Nanobody mutations against the ribosomal processing cysteine protease Prp

Target, Prp from Bacillota (possibly a single domain): MIEVIFKKNNKLIKFSSKGHANFNENGKDLICSAVSSIIIGGLNALQNKDSFVIKIKSGYVDVESLIDASEHDIIVFETIYIQLKTIEENYSKYLKVI

Starting nanobody (numbered sequentially, as is the target): QVQLQESGGGLVQAGGSLRLSCAASGNISRDDRMGWYRQAPGKEREFVAGIKYSGRTLYADSVKGRFTISRDNAKNTVYLQMNSLKPEDTAVYYCAVIVKLPGQSVSQDRYWGQGTQVTVSS

Predicted complex (target, then binder):
């Protein structure tokens, strides 16, 4: 199961993702691919990347803002969240978004 | 692979000043960021200030105007000049390096020093 945690305190962002969906045991995990595309694509859209510390490993993403995030970058994280919640609606056994 | 040595902590009266130093050894690239975090008792470690090889700086709002970060690229050393110190600045101050991981456009990691105590008495 993939667990995503998104916290916003005013303009300070904390975001993490850990785990594997294990949706497709034939080595093609569509849920992992969808979640990874949403998260990595979103992080690449950040404009003020120096305002964050971003760590990416297999099955693990951690993001922390160092200062208040810009309006643009807040929208990026909110969009990531909405897309992940959309997947969770039909795949709650494989993805949990908090 | 990166070693960090902080110095300059101590006890100071409110309104006073301290200058922290952090010497880095090991493999530091021009894409890496150096900076300072602090941790007060019972609180989470928080970002204070950061600086890039280019000299671009970043400050937490709580220290803007009072703290100045600088670096000497030839010595791989960063400094934190702390002025107008307040009791709420009391914490262990950690030097940090934020390294860009190879083969990734955005992925980073953090390495920590052992910390130096700053105590601001009222």
């Amino acid at each position: 199961m993939i667990e995503v945690i998104f916290k916003k305190n005013n303009k300070l962002i904390k975001f993490s993702s850990k785990g594997h969906a294990n949706f497709n045991e034939n080595g093609k995990d569509l849920i992992c691919s969808a979640v990874s595309s949403i998260i990595i694509g979103g992080l690449n859209a950040l404009q003020n990347k120096d305002s964050f510390v971003i760590k990416i490993k297999s099955g693990y993403v951690d993001v922390e803002s160092l200062i208040d995030a810009s309006e643009h970058d807040i929208i990026v994280f909110e969009t990531i969240y909405i897309q992940l919640k959309t997947i969770e609606e039909n795949y709650s056994k494989y993805l949990k978004v908090i | 692979q990166v070693q960090l040595q902080e110095s300059g902590g101590g006890l100071v009266q409110a309104g006073g000043s301290l200058r922290l130093s952090c010497a880095a050894s090991g493999n530091i690239s021009r894409d890496d960021r150096m900076g300072w975090y602090r941790q007060a008792p019972g609180k989470e470690r928080e970002f204070v200030a950061g600086i890039k090889y280019s000299g671009r700086t970043l400050y937490a709002d709580s220290v803007k105007g009072r703290f100045t970060i600088s670096r000497d690229n030839a010595k791989n050393t960063v400094y934190l000049q702390m002025n107008s110190l307040k009791p709420e600045d009391t914490a262990v101050y950690y030097c940090a390096v934020i390294v860009k991981l190879p083969g990734q456009s955005v992925s980073q990691d953090r390495y920590w020093g052992q910390g130096t105590q700053v105590t601001v008495s009222s």

All structures and binding outcomes here are computer predictions, not measurements.

1. What does Leu58Val/Arg110Gly do to the starting design? Prediction: The pair is expected to hurt. It shortens a hydrophobic side chain in the binder's CDR2 loop and removes a positive one from CDR3. Neither design settles into a reliable position on the target, so contacts cannot explain the difference. The starting design stays.

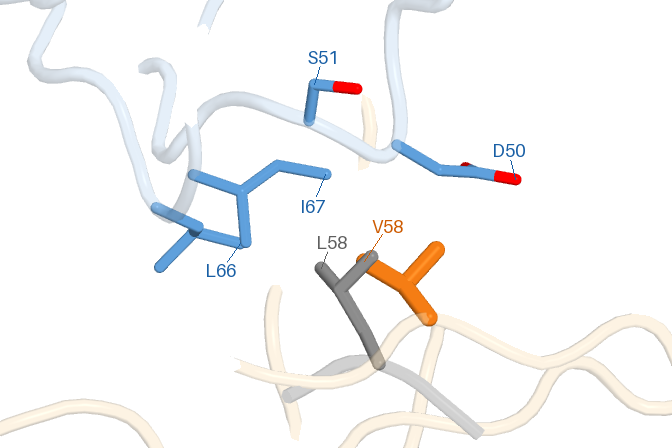
Leu58Val near target Asp50, Ser51, Leu66 and Ile67, with the old side chain gray, the new one orange and target residues blue, as in all close-ups. In every panel, a dashed line is a polar contact in that particular model; some don't hold up in repeat predictions, and the text doesn't count them.

2. What about Arg56Ser, in the binder's CDR2? Prediction: This design comes out ahead. A plausible complex now emerges, although Ser56 itself makes no lasting contact with the target. Removing a long, charged side chain may ease the loop's approach, but the contacts do not show why. Arg56Ser is carried forward.

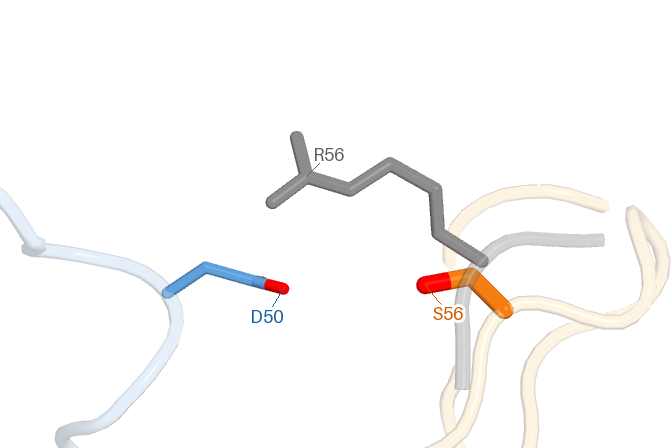
Arg56Ser with target Asp50.

3. How does Ser105Pro, in CDR3, compare with the best design so far? Prediction: The mutant is predicted to bind more tightly. The serine had no consistent partner, whereas the proline rests against target Ile56. Its nonpolar ring suits that hydrophobic side chain and may also steady the loop. Pro105 is kept.

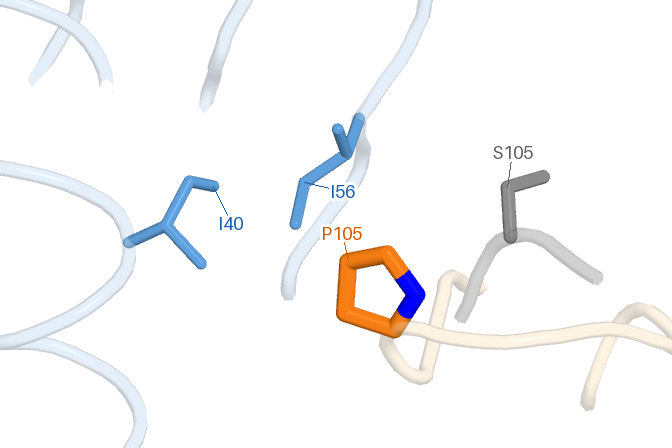
Ser105Pro with target Ile40 and Ile56, the old binder laid onto the new pose.

4. What happens with Ser107Pro, two residues along CDR3? Prediction: The effect is strongly negative. Binder Ser107 donated or accepted a hydrogen bond at the backbone of target Ile56, and with proline the complex becomes uncertain. Proline restricts the main chain and lacks an amide hydrogen, which probably suits a segment lying beside a target strand poorly. Ser107 stays.

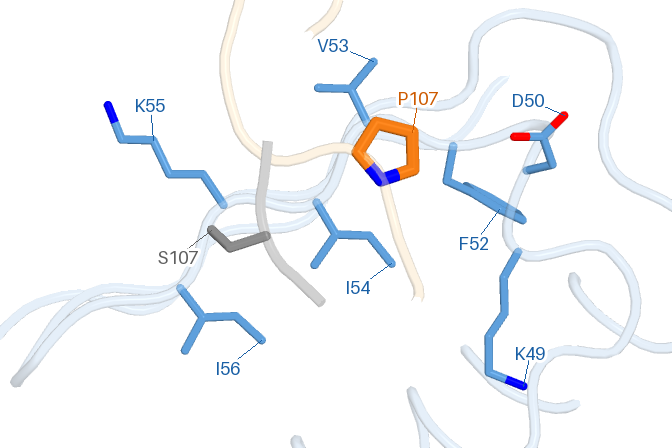
Ser107Pro laid onto the earlier design's pose, with target residues including Ile54, Lys55 and Ile56.

5. How does the CDR3 pair Pro105Arg/Ser107Tyr fare? Prediction: It comes out behind. Arg105 gives up proline's contact with target Ile56 and only grazes Asn44. Tyr107 keeps the hydrogen bond to the Ile56 backbone and also leans on that residue. Binder Arg33 gains a hydrogen bond to the target's Asp50 backbone, while binder Gln108 loses one to the Ile54 backbone. Either mutation could be responsible, and neither is kept.

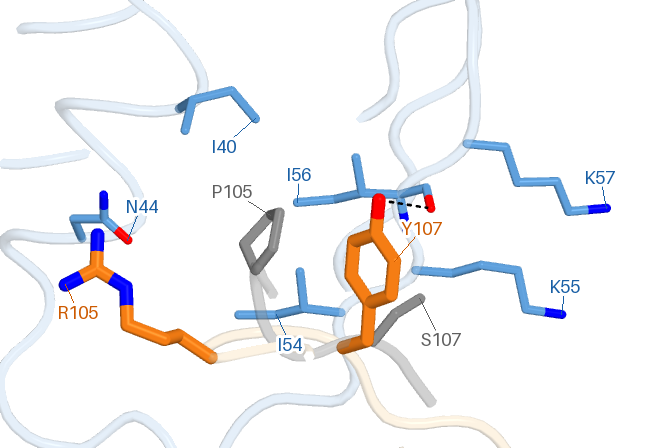
Pro105Arg/Ser107Tyr with target residues including Ile40, Asn44, Ile54 and Ile56.

6. What is the effect of Val99Lys/Val106Ile, both in CDR3? Prediction: The pair is expected to hurt badly. Binder Val99 had no regular contact, and Val106 only brushed target Ile54 and Ile56. The mutant has no dependable placement. Such light contacts explain little, though a new charge at 99 or extra bulk at 106 might disturb the loop. Both are dropped.

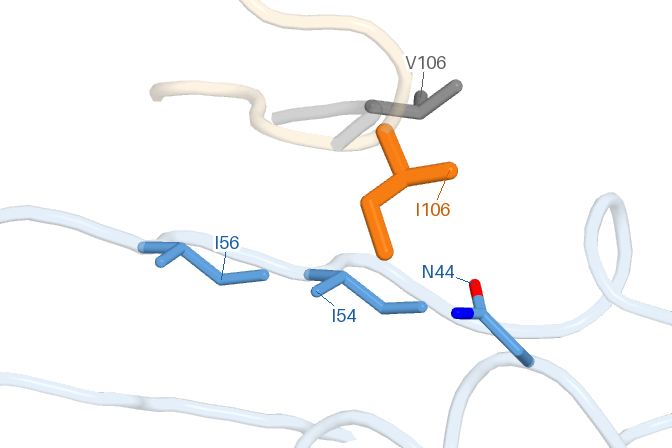
Val106Ile with target Asn44, Ile54 and Ile56.

7. What does Lys52Ile do in the binder's CDR2? Prediction: The mutant is predicted to bind much more weakly. Lys52 formed a salt bridge with target Asp50, which isoleucine cannot do, and the model no longer places the binder with confidence. As a lone mutation, this is good evidence that the charge pair matters to the prediction. Lys52 stays.

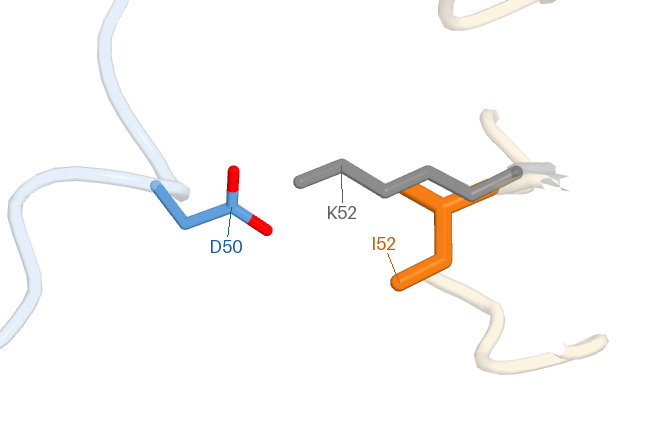
Lys52Ile laid onto the earlier design's pose, with target Asp50.

8. And Tyr59Gln/Ser107Lys, in CDR2 and CDR3? Prediction: The pair is tolerated, with little net change. Binder residue 59 skims target Ile67 either way. Lys107 trades the hydrogen bond to target Ile56 for packing against it. Binder Pro105 gains contact with target Leu43 and Asn44, but binder Asp109 loses its salt bridge to Lys55. Gains and losses may cancel, and the best design so far stands.

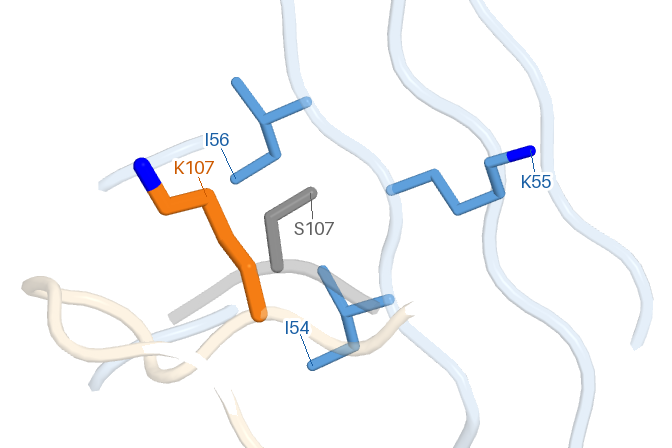
Ser107Lys with target Ile54, Lys55 and Ile56.

9. What follows from Ser107Ala/Asp109Tyr in CDR3? Prediction: This combination is predicted to be very damaging. Binder Ser107 was hydrogen-bonded to the target's Ile56 backbone and Asp109 was paired with Lys55. Now the hydroxyl and the negative charge are gone, and no convincing complex forms. Step 8 survived losing both interactions, so the replacement side chains probably matter too. Neither is kept.

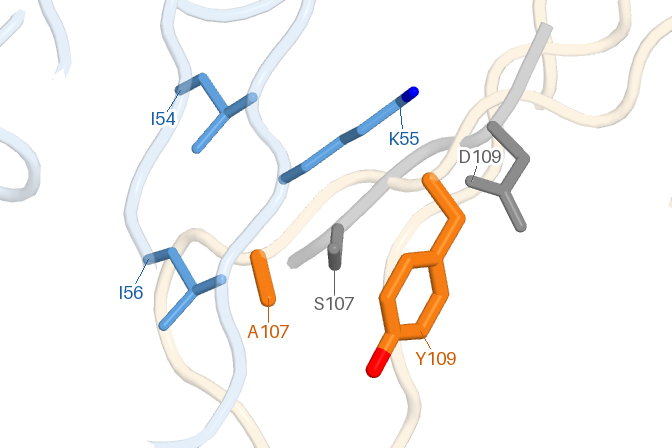
Ser107Ala/Asp109Tyr with target Ile54, Lys55 and Ile56.

10. How does Gln108Tyr, in CDR3, perform? Prediction: Binding is expected to stay about the same. Tyrosine keeps the main-chain hydrogen bond with target Ile54 and the contact with Val53, and adds packing against Ile54. Glutamine's further hydrogen bond to the Ile54 backbone disappears, as does binder Ser107's to Ile56. The larger nonpolar contact may offset these losses. It is not adopted.

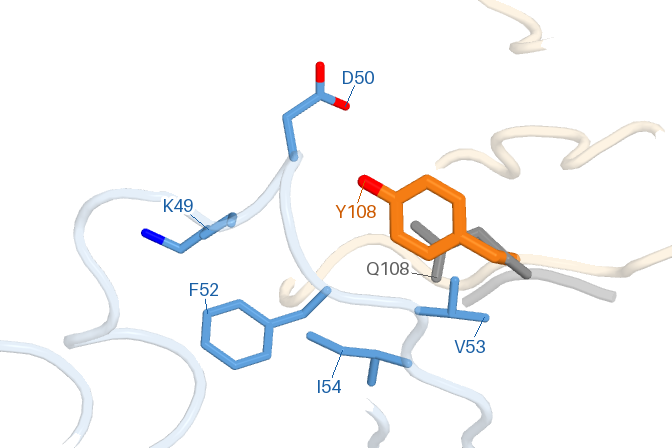
Gln108Tyr with target residues including Phe52, Val53 and Ile54.

11. What about Tyr53Ile/Gln108Thr, in the binder's CDR2 and CDR3? Prediction: The pair is expected to help. Binder residue 53 has no stable contact in either form. Thr108 lets go of target Val53 but retains glutamine's hydrogen bonding to the Ile54 backbone, and binder Pro105 now reaches target Leu43. A short polar side chain may fit this strand neatly, though the credit cannot be divided. Both mutations are carried forward.

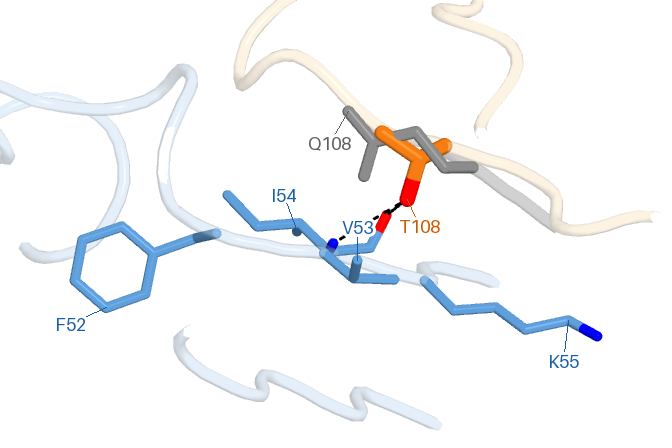
Gln108Thr with target Phe52, Val53, Ile54 and Lys55.

12. What does Ile98Thr do near the start of CDR3? Prediction: It comes out far behind. Ile98 sat against target Val53 and Leu66, while the smaller, more polar threonine only just reaches Val53. Binder Tyr37 and Leu58 pick up contact with Leu66, evidently without making up the loss. This patch appears to need a sizeable hydrophobic side chain, and Ile98 stays.

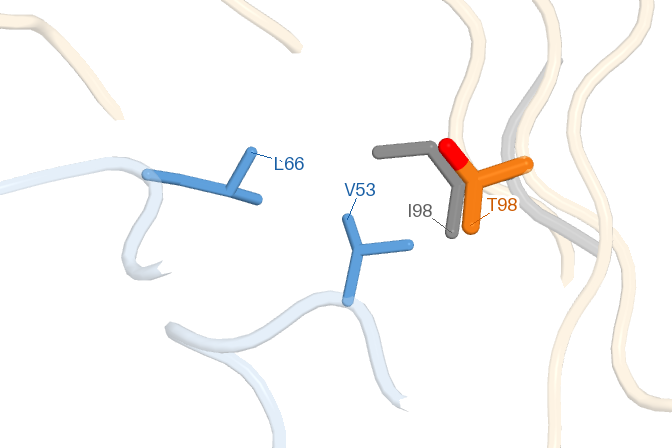
Ile98Thr with target Val53 and Leu66.

13. How does Ser29Gly/Val106Asp, in CDR1 and CDR3, compare? Prediction: The pair is predicted to be advantageous. Binder residue 29 makes no sustained contact before or after, and residue 106 touches target Ile54 only lightly as either valine or aspartate. The contacts leave the gain unexplained, although loop shape or overall charge could contribute. Both mutations join the best design so far.

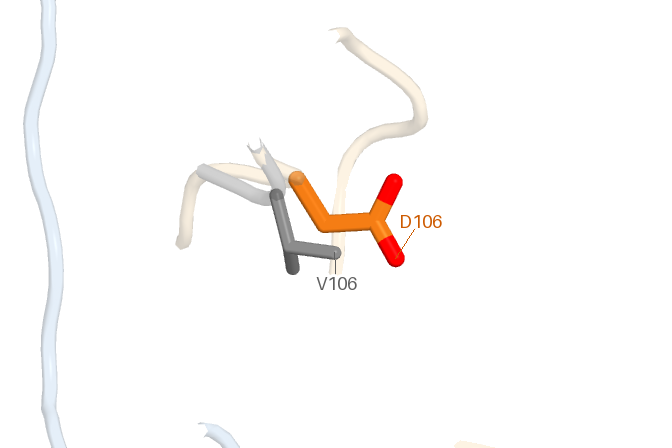
Val106Asp, with no target residue close enough to be drawn.

14. What happens with Ser54Asp/Ser107Ala, in the binder's CDR2 and CDR3? Prediction: The effect is strongly negative. Binder residue 54 still lacks a steady partner, and residue 107, by now only brushing target Ile54 and Ile56, retains just the Ile54 contact. Elsewhere, binder Lys100 loses its salt bridge to target Asp50, and Pro105 leaves Ile40 and Leu43. These distant losses suggest that CDR3 shifts, though either mutation could cause that. Both are dropped.

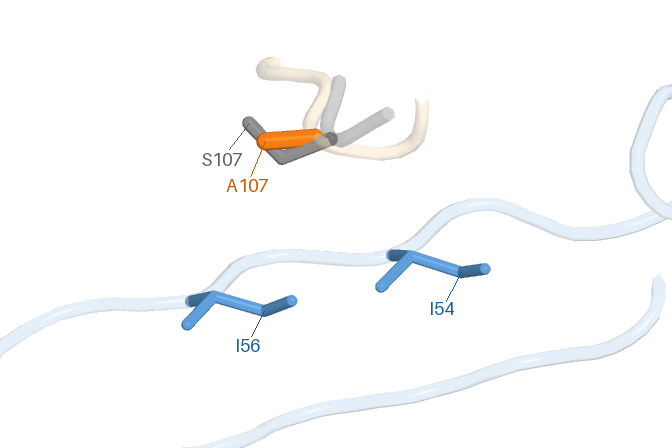
Ser107Ala with target Ile54 and Ile56.

15. What is the result of Arg33Ile/Gln104Ser, in CDR1 and CDR3? Prediction: Much weaker binding is expected. Binder Arg33 made a salt bridge with target Asp50, while Gln104 merely skimmed Ile40 and Asn44. The mutant cannot be placed reliably. Losing a positive partner for Asp50 is the likelier cause, as in step 7, but it is not tested alone. Neither mutation is kept.

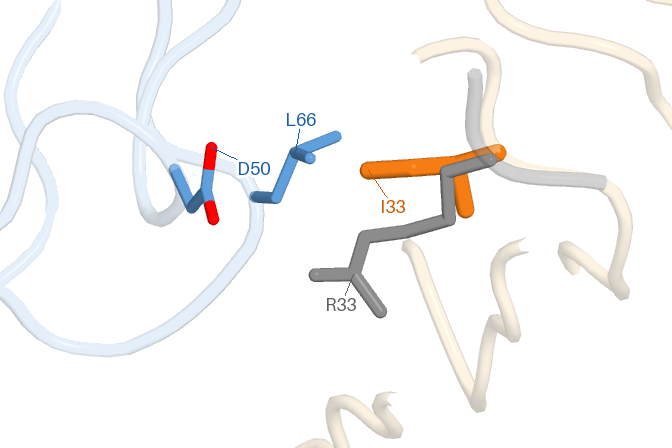
Arg33Ile with target Asp50 and Leu66.

16. How does Thr108Val/Arg110Lys fare in CDR3? Prediction: It falls well behind. Val108 keeps the main-chain bond to target Ile54 and meets Val53, but lacks threonine's hydroxyl and its extra hydrogen bond. Lys110 preserves arginine's Val53 contact and Glu64 salt bridge. Binder Ser107 gains hydrogen bonds to the target's Ile54 and Ile56 backbone, yet Lys100 parts from Asp50 and Pro105 from Asn44. These conservative swaps seem to reposition the loop, and both are dropped.

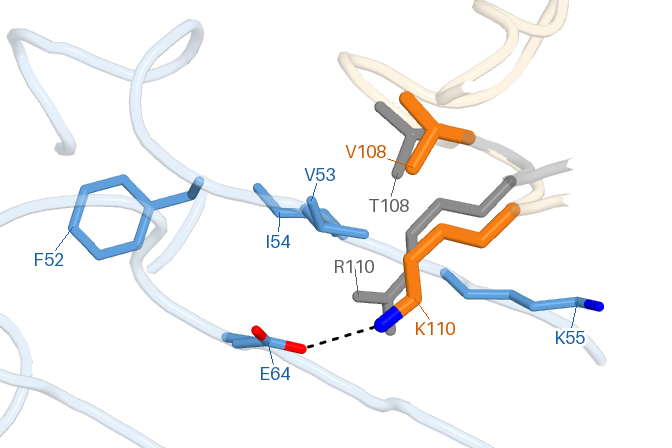
Thr108Val/Arg110Lys with target residues including Val53, Ile54 and Glu64.

17. What about Leu58Phe/Thr108Leu, in CDR2 and CDR3? Prediction: The pair is expected to hurt greatly. Binder Leu58 lay against target Ile67 and Thr108 hydrogen-bonded to the Ile54 backbone, but the mutant finds no clear binding mode. Phenylalanine may crowd Ile67, and leucine offers no polar group. Since step 10 tolerated losing the extra hydrogen bond at 108, that alone is an incomplete explanation. Neither is kept.

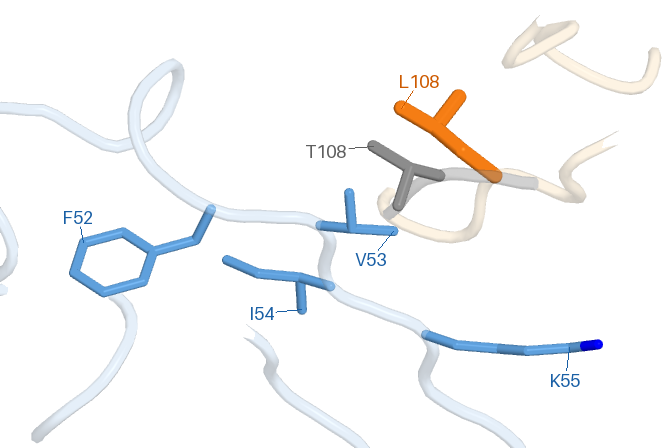
Thr108Leu with target Phe52, Val53, Ile54 and Lys55.

18. What does Leu58Arg do in CDR2? Prediction: It is predicted to be highly damaging. Leucine gave target Ile67 a nonpolar partner, and with arginine the binder's position becomes doubtful. A long, charged side chain probably suits this hydrophobic spot poorly. Valine and phenylalanine also fared worse here, although each came with another mutation. Leu58 stays.

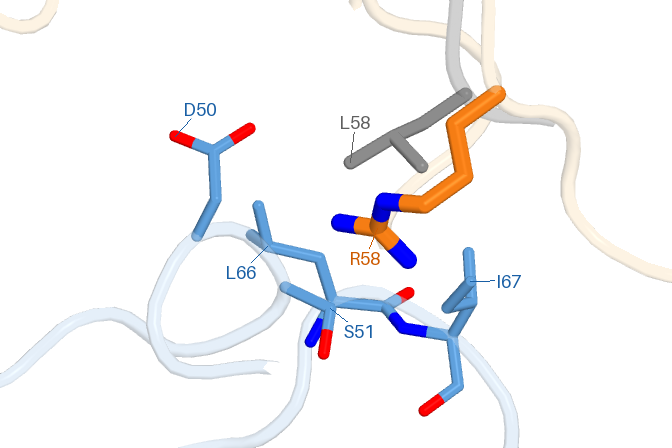
Leu58Arg laid onto the earlier design's pose, with target Asp50, Ser51, Leu66 and Ile67.

19. What is the effect of Thr108Ala/Arg110Pro in CDR3? Prediction: The mutant is predicted to bind far more weakly, and no trustworthy complex remains. Alanine lacks the hydroxyl that Thr108 could offer the target's Ile54 backbone. Proline cannot reproduce Arg110's salt bridge with target Glu64 or its long reach across Val53, and may bend the main chain. The two effects cannot be separated, and both mutations are dropped.

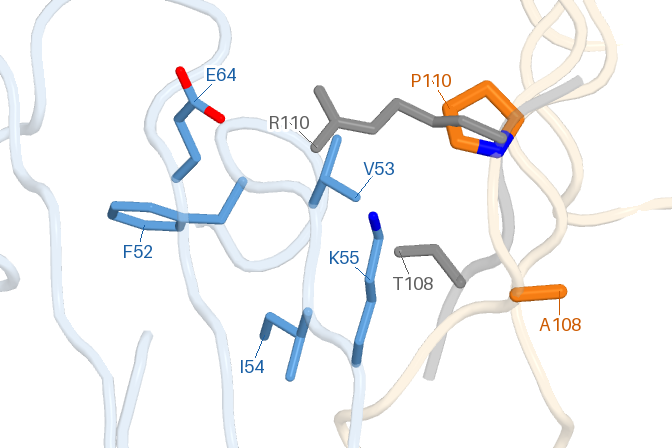
Thr108Ala/Arg110Pro with target residues including Val53, Ile54 and Glu64.

The best design overall comes from step 13 and carries Ser29Gly/Tyr53Ile/Arg56Ser/Ser105Pro/Val106Asp/Gln108Thr. It comes out far ahead of the start in the prediction, with a moderately confident interface.

Final nanobody: QVQLQESGGGLVQAGGSLRLSCAASGNIGRDDRMGWYRQAPGKEREFVAGIKISGSTLYADSVKGRFTISRDNAKNTVYLQMNSLKPEDTAVYYCAVIVKLPGQPDSTDRYWGQGTQVTVSS

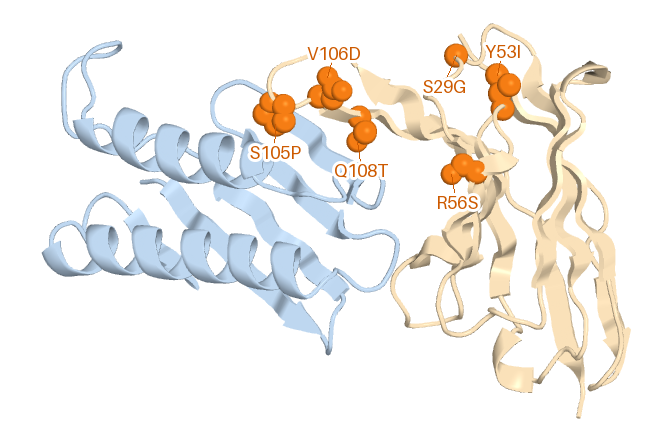
The final complex, with the target pale blue, the binder pale orange and side chains that differ from the start as orange spheres.

What does this target want from a binder? The predictions favor positive side chains around target Asp50, supplied by binder Arg33, Lys52 and Lys100. They also favor a CDR3 that lies along the target's Val53 to Ile56 strand, with main-chain pairing to Ile54 at binder position 108. Threonine there belongs to the best design, and glutamine and tyrosine are workable. Binder Asp109 and Arg110 flank the strand with salt bridges to target Lys55 and Glu64.

The favored nonpolar contacts are binder Ile98 against target Val53 and Leu66, Leu58 against Ile67, and Pro105 against Ile40, Leu43, Asn44 and Ile56. In the framework, Phe47 meets target Leu66 and Ile67, Glu44 pairs with Lys14, and Asp61 sits near the like-charged Asp68, though none of these is tested.

The predictions disfavor removing positive charge near target Asp50, putting a polar or charged residue at binder 98 or 58, and placing proline at 107. Alanine at 107 and valine, leucine or alanine at 108 also warrant caution, although they appear only in double mutants.